The starting design is a helical minibinder of 80 residues, and it has no settled way of sitting on its target, a YD repeat-containing protein from Pseudomonadota. Its modelled placement is too uncertain to say which side chains meet. Every structure and binding effect described here is computed, not measured.

Target sequence: MSEMNEAPNVEECRYFLSCSGVRLPLKLLGPLEASELMNRNTYFRATYDAEGRIISCEKLVYGEVELRHDYAYGADGALVRARIAMGEDVSEIDCGADGVPLRS

Starting binder sequence: SRRIVKKYRKEKDKIFAKGRERIEKGIGDLLKFLEAKDRFDYEFDDLKQNMRKDLKKVGGSEEAVRELNEEHDEFLKQFQ

Backbone model:
């Protein structure tokens, strides 16, 4: 695995209680302030691009990242690819319209 | 405070039973599986928050909440 150079977006982090739906990207619900995280086992942490689209999200469970999504969008703004990491297992999914996975 | 703990342990059993059912229905469908796990985690955290509030009102300890956290963690390991 090559080294990653994805450090520049440290200030766009938002926190959420949960997600909803069976589509990608995940719809995150229940915005949280950073001070509210200390009392929770689980929460989501998401970053956004300059256009306000979610580009990554992480589900934290007991202080550890359980799930990470990274999203790529096409020229028309539609989600075209998602990278899903659960522990050491990484899946890359090509997506059709409305965020439904296609077979990769 | 023992009555409060007993109440919330009954609620926990319901949440775990529903969670297992939903997660198992999502096996083989990545997005359904992820949604089911998140719904379970959210319901558990909501229960935990309410339990803490009720225990705080009567000066109860955090020990029972910590025990629930351990049970939650063990449950999640089944679906790694």
């Amino acid at each position: 695995m090559s080294e990653m150079n994805e450090a520049p977006n440290v200030e766009e982090c938002r926190y959420f209680l949960s997600c909803s739906g069976v589509r990608l990207p995940l719809k995150l619900l229940g915005p949280l302030e950073a001070s509210e995280l200390m009392n929770r086992n689980t929460y989501f942490r998401a970053t956004y691009d300059a256009e306000g689209r979610i580009i990554s999200c992480e589900k934290l469970v007991y202080g550890e990242v359980e799930l990470r999504h990274d999203y790529a969008y096409g020229a028309d703004g539609a989600l075209v690819r998602a990278r899903i990491a659960m522990g050491e297992d990484v899946s890359e999914i090509d997506c059709g319209a409305d965020g439904v996975p296609l077979r990769s | 405070s023992r009555r409060i703990v007993k109440k919330y342990r009954k609620e926990k059993d319901k949440i775990f039973a529903k969670g297992r059912e939903r997660i198992e229905k999502g096996i083989g469908d990545l997005l359904k599986f992820l949604e089911a796990k998140d719904r379970f985690d959210y319901e558990f955290d909501d229960l935990k928050q309410n339990m803490r509030k009720d225990l705080k009102k009567v000066g109860g300890s955090e020990e029972a909440v910590r025990e629930l956290n351990e049970e939650h963690d063990e449950f999640l390991k089944q679906f790694q």

Each candidate makes one mutation in the binder and is compared with the baseline, meaning the best design so far. At the outset, that is the starting design.

What happens with D38H, which trades a negatively charged aspartate in the binder's second helix for histidine? D38 has no known partner on the target. The candidate scores below the baseline. Its placement is also uncertain, so there are no contacts to explain the drop.

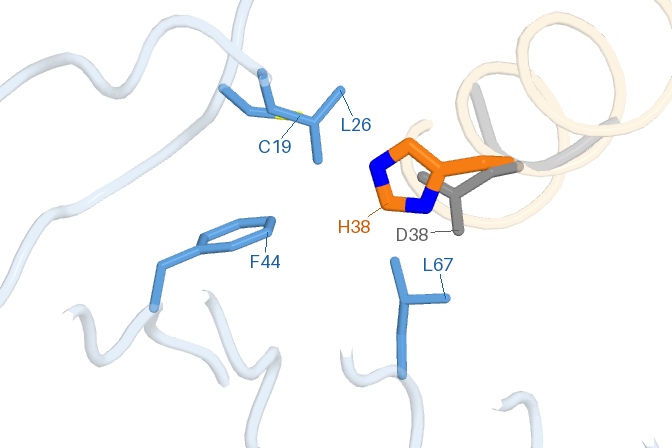
D38H near target C19, L26, F44 and L67, with the old binder overlaid on the new pose, the old side chain in gray, the new one in orange and target residues in blue. In every panel, a dashed line is a polar contact in that particular model; the text goes by what most predictions agree on, which may be fewer bonds.

How does Y42F fare, removing the hydroxyl from a second-helix tyrosine whose contacts are unresolved? The mutation is computed to be unfavorable. Phenylalanine keeps the aromatic ring but gives up a hydrogen-bonding group, though without a dependable pose there is no telling what that group does.

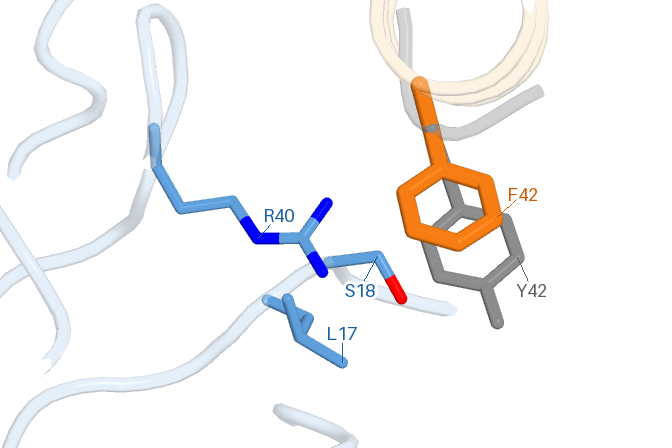
Y42F beside target residues L17, S18 and R40.

What does K37E do, turning a positive charge on the second helix into a negative one? The lysine cannot be paired with any target residue. The glutamate version is expected to be a weaker binder. Altered electrostatics could be responsible, but the complex is too poorly defined to point to a particular repulsion.

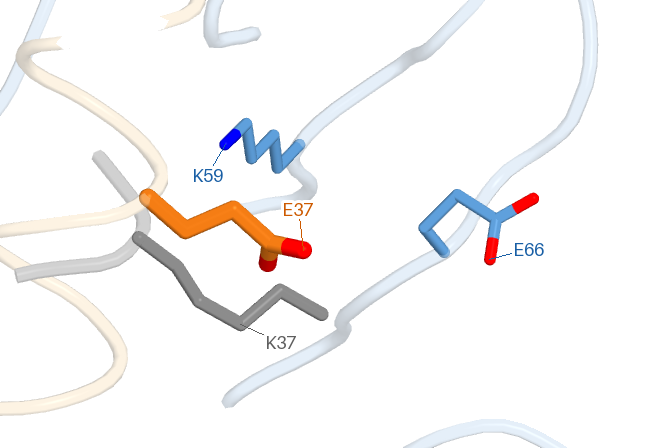
K37E with target residues K59 and E66.

Further along that helix, how does D45S compare, with a small neutral serine replacing an aspartate of unknown role? It scores below the baseline. Serine can still form hydrogen bonds but cannot make a salt bridge. Whether that matters here is unclear, since neither version docks convincingly.

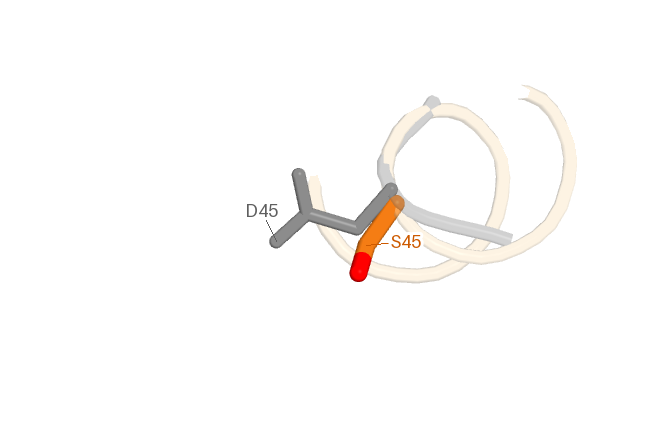
D45S, with the old binder superimposed on the new pose and no target residue near enough to draw.

What if the aspartate at position 38, still without an assigned partner, becomes a flexible, nonpolar methionine? D38M is computed to be unfavorable, and the binder's orientation stays in doubt. As with histidine, removing this negative charge is not enough to improve the starting design.

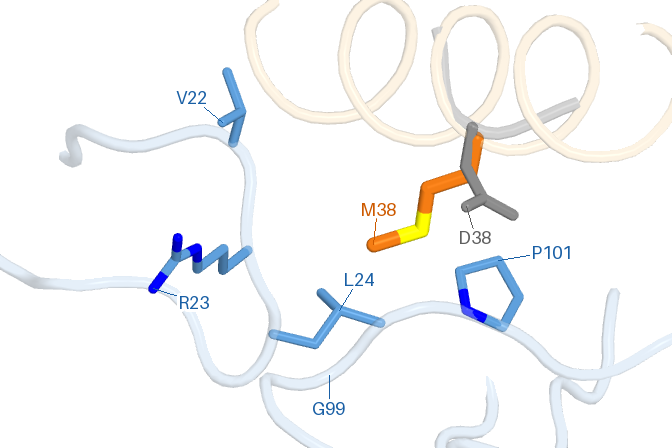
D38M near target V22, R23, L24, G99 and P101, with the old binder overlaid on the new pose.

Does L30F make a difference, putting an aromatic ring in place of a leucine early in the second helix? What the leucine touches is undetermined. The candidate scores about level with the baseline. The larger hydrophobic side chain brings no clearer pose, and the mutation is not carried forward.

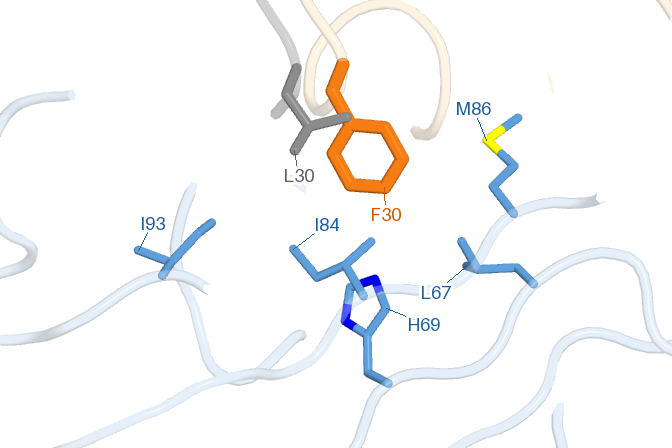
L30F alongside target residues L67, H69, I84, M86 and I93.

How does the same exchange play out in the third helix, as L76F? This leucine's contacts are equally uncertain. The result is expected to be a weaker binder. A rigid ring needs a differently shaped space from a branched leucine, but no trustworthy interface is available to show a poor fit.

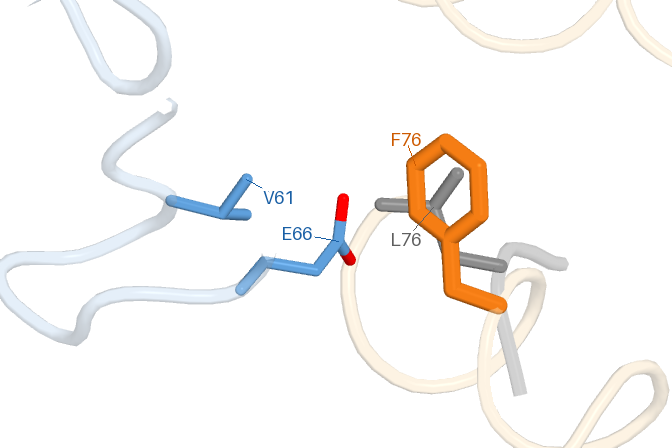
L76F next to target residues V61 and E66.

What comes of D41A, which trims a second-helix aspartate with no established contacts down to a methyl group? The candidate scores below the baseline and remains without a reliable placement. Alanine generally suits a helix better than aspartate does, so helix preference alone seems a poor guide at this position.

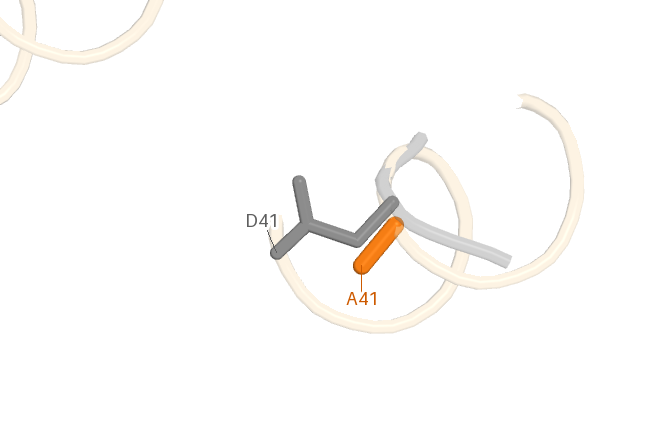
D41A, with the old binder laid over the new pose and no target residue within drawing range.

How does the design respond to L31I, which keeps the size of a second-helix leucine but moves its branch point toward the backbone? The leucine has no identifiable target neighbors. The change is computed to be unfavorable. Isoleucine is somewhat less comfortable in helices, which might contribute, though the unsettled complex offers no direct evidence.

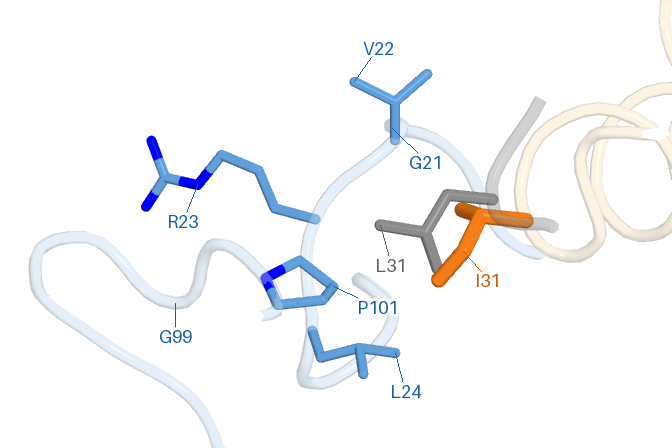
L31I with target residues G21, V22, R23, L24, G99 and P101.

What about K37H, which replaces the lysine at 37, its partners still unknown, with a shorter and mostly neutral ring? This candidate scores below the baseline and has no clear pose. Both glutamate and histidine fall short here, suggesting that lysine's charge, reach or helix preference is useful to the starting design.

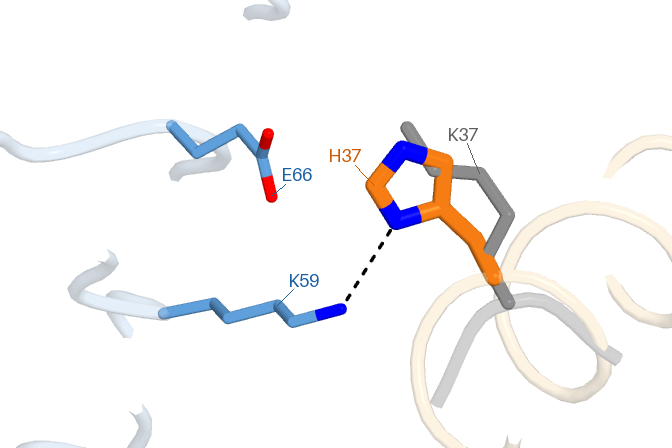
K37H beside target residues K59 and E66.

Where does D45Q land, exchanging the unplaced aspartate at 45 for a longer, uncharged amide? It is expected to be a weaker binder. There are no dependable contacts to inspect, but serine and glutamine differ in size and both do worse, so the lost negative charge is a plausible common cause.

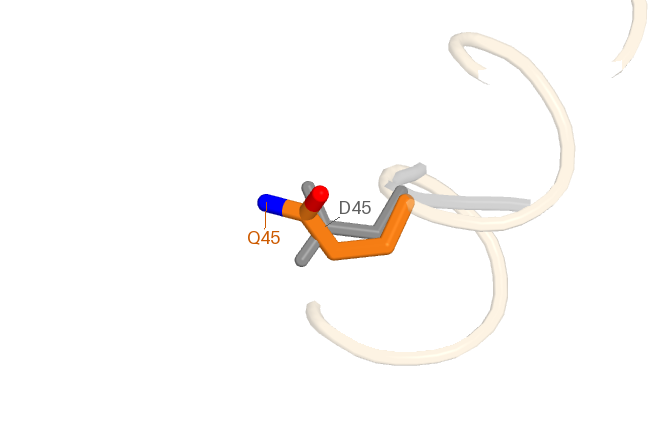
D45Q, with the old binder aligned to the new pose and no target residue close enough to appear.

What is the effect of E35N, which shortens and neutralizes a second-helix glutamate whose surroundings in the complex are unclear? The mutation is computed to be unfavorable. The docking remains ambiguous, leaving both the lost charge and asparagine's low helix preference as possible reasons.

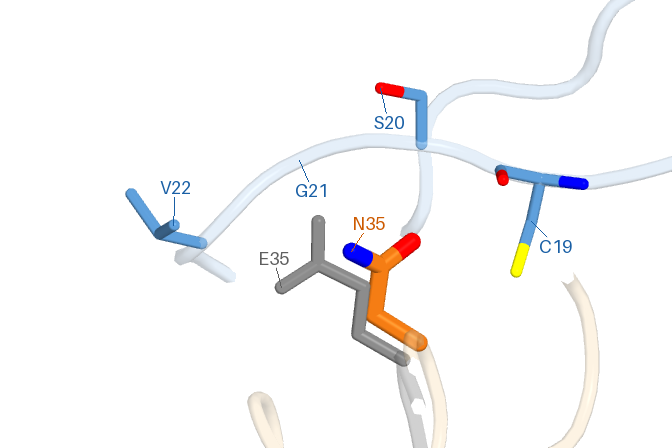
E35N near target residues C19, S20, G21 and V22.

On the third helix, how does H72L do, swapping a polar ring with no defined partner for a nonpolar leucine? It scores below the baseline, which is still the starting design. Leucine's side chain cannot form hydrogen bonds, but neither model is firm enough to tie the result to a lost bond.

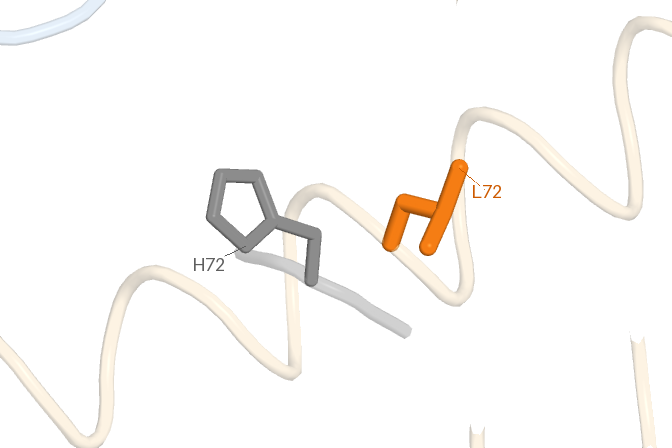
H72L, with the old binder overlaid on the new pose and no target residue near enough to show.

What follows from K48I, which puts a branched, nonpolar isoleucine in place of a second-helix lysine with no assignable contacts? The candidate scores far above the baseline and replaces it, so K48I is carried forward. The binder now takes a well-defined pose, with its second helix lying along the target.

I48 itself only grazes target N41, too little contact to explain so large a change. One possibility is that lysine is unwelcome near the positively charged target R40, and removing it lets the rest of the helix settle. On that reading, the gain owes more to the side chain removed than to the one added.

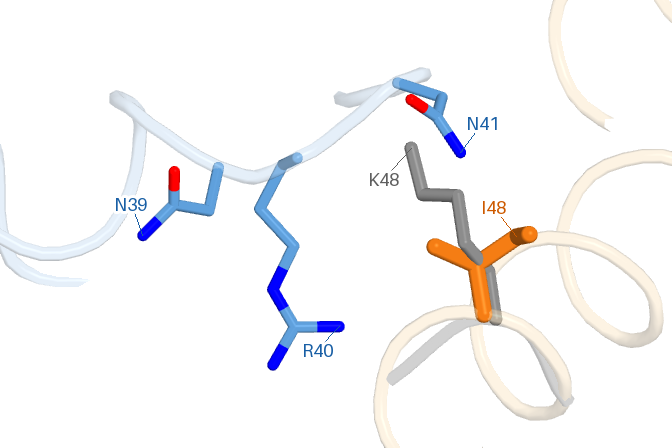
K48I with target residues N39, R40 and N41.

What does R52S do, shortening a second-helix arginine that hydrogen-bonds to the backbone of target N39? The candidate is expected to be a weaker binder than the K48I baseline. S52 keeps no lasting contact with the target. Serine is probably too short to span the gap that arginine bridges, and R52 stays.

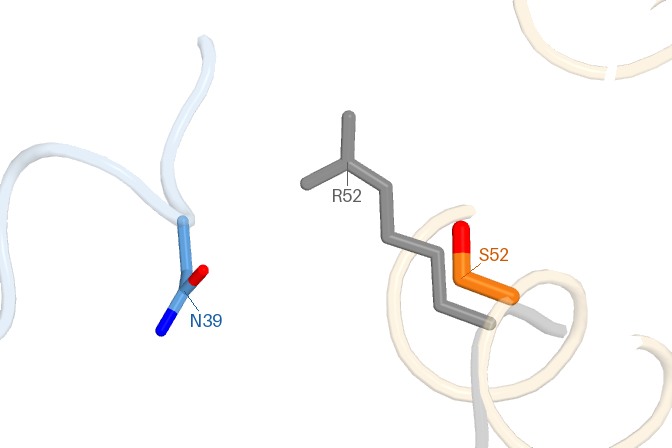
R52S and target residue N39.

How does D46E turn out, adding a methylene group to a second-helix aspartate that has no consistent contact with the target? It scores roughly the same as the baseline and is not kept. The longer E46 does form a salt bridge with target R40. Its benefit may be offset by the cost of shedding water and holding a flexible side chain still, a common trade for charge pairs at a protein's surface.

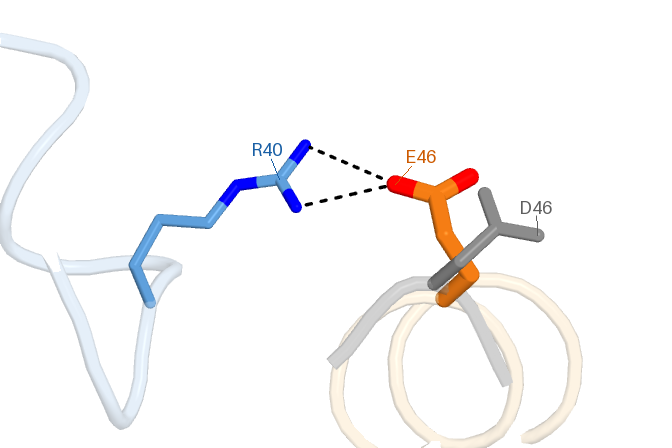
D46E and target residue R40.

What happens when K32E reverses the charge of a second-helix lysine that just brushes target V22? The mutation is computed to be about neutral, and the baseline stands. E32 skims V22 much as the lysine does. Valine has no charge to attract or repel, and so light a contact probably gives the target little reason to prefer either residue.

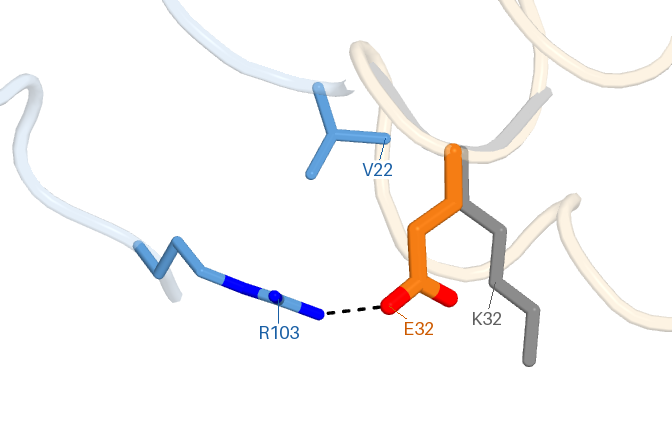
K32E beside target residues V22 and R103.

How does D38H fare with K48I in place? In this baseline, D38 rests against target S18, C19 and F44, hydrogen-bonds to the backbone of C19 and forms a salt bridge with target K59. The histidine version is expected to be a stronger binder, making K48I+D38H the new baseline.

H38 sits against target C19, F44 and K59 and hydrogen-bonds to K59, giving up the S18 contact, the backbone bond and the salt bridge. A mostly neutral ring may suit the nonpolar surface of C19 and F44 better than a carboxylate, which is costly to pull out of water, while still offering K59 a polar partner. The same mutation is unfavorable in the starting design, so its value seems to depend on the helix already being seated.

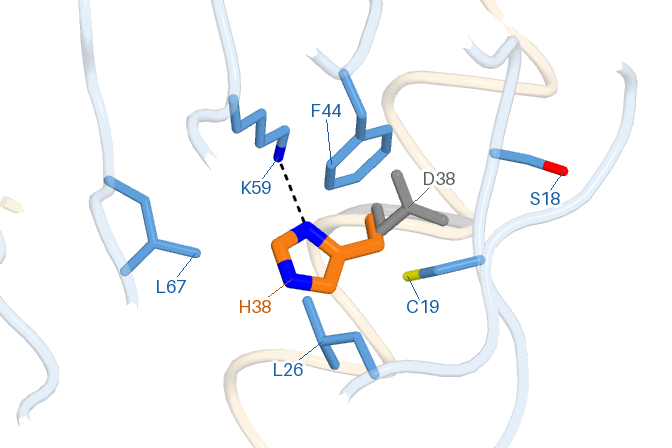
D38H among target residues S18, C19, L26, F44, K59 and L67.

What does D73K bring, reversing the charge of a third-helix aspartate that leans on target Y62? The mutation is computed to be favorable and joins the baseline. K73 also lies against Y62, while a backbone hydrogen bond between binder N69 and that tyrosine is lost. The contacts alone do not explain the gain. Lysine's long hydrocarbon stem and positive tip may be better company for an aromatic ring, and lysine also tends to suit a helix better than aspartate.

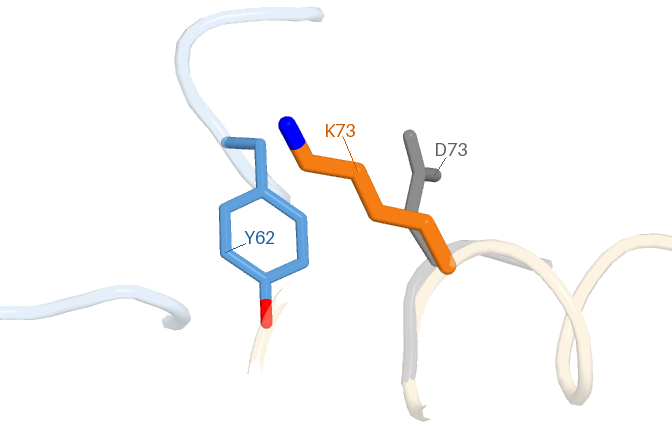
D73K next to target residue Y62.

The best design of the series is D38H+K48I+D73K. It scores far above the starting design, and its interface is predicted with confidence.

Final binder sequence: SRRIVKKYRKEKDKIFAKGRERIEKGIGDLLKFLEAKHRFDYEFDDLIQNMRKDLKKVGGSEEAVRELNEEHKEFLKQFQ

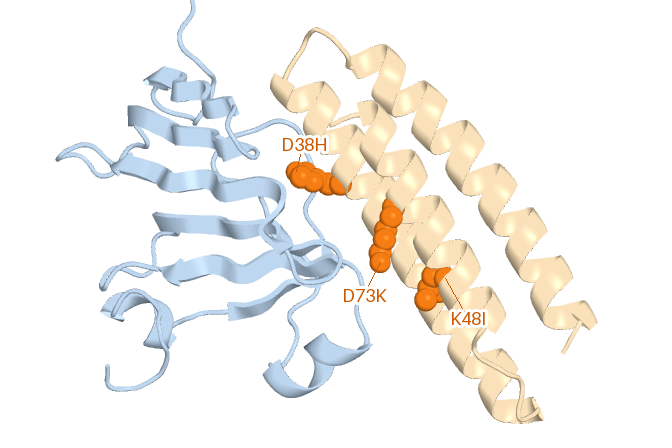
The whole final complex, with the target in pale blue, the binder in pale orange and the side chains that differ from the start as orange spheres.

For this target, the predictions favor a long helix whose chemistry changes along its length. Its first turns carry nonpolar side chains: binder L31 nestles against target V22, L24 and P101, and binder L34 meets target L67. Beside them, binder E35 lies over target G21 and V22. The middle of the helix presents rings, with binder Y42 against target L17 and S18, and binder H38 against target C19, F44 and K59. Once the binder is seated, position 38 does better with histidine's hydrogen-bonding ring than with aspartate.

The rest of that helix relies on polar side chains. Binder D41 touches target T42 and forms a salt bridge with target K59, despite the like charge of target E66 nearby. Binder D45 pairs with target R40 and bonds to the backbone of target N41, while the long binder residues Q49 and R52 reach the backbone of target N39. The third helix gathers around target Y62: binder N69 and H72 both press against it and hydrogen-bond to it, N69 also bonds to target N41, and lysine is preferred to aspartate at binder position 73.

The clearest thing to avoid is lysine at binder position 48, where isoleucine is strongly favored, and cutting R52 back to serine is also computed to be unfavorable. Replacing binder L31, E35, K37, D41, Y42, D45, H72 or L76 calls for caution, although the evidence there comes only from variants with no settled pose. The changes tried at 30, 32 and 46 make little difference. Overall, the predictions favor keeping the leucines at 31 and 34, the rings at 38, 42 and 72, the acids at 41 and 45 and a long hydrogen-bond donor at 52, together with a nonpolar side chain at 48 and lysine at 73.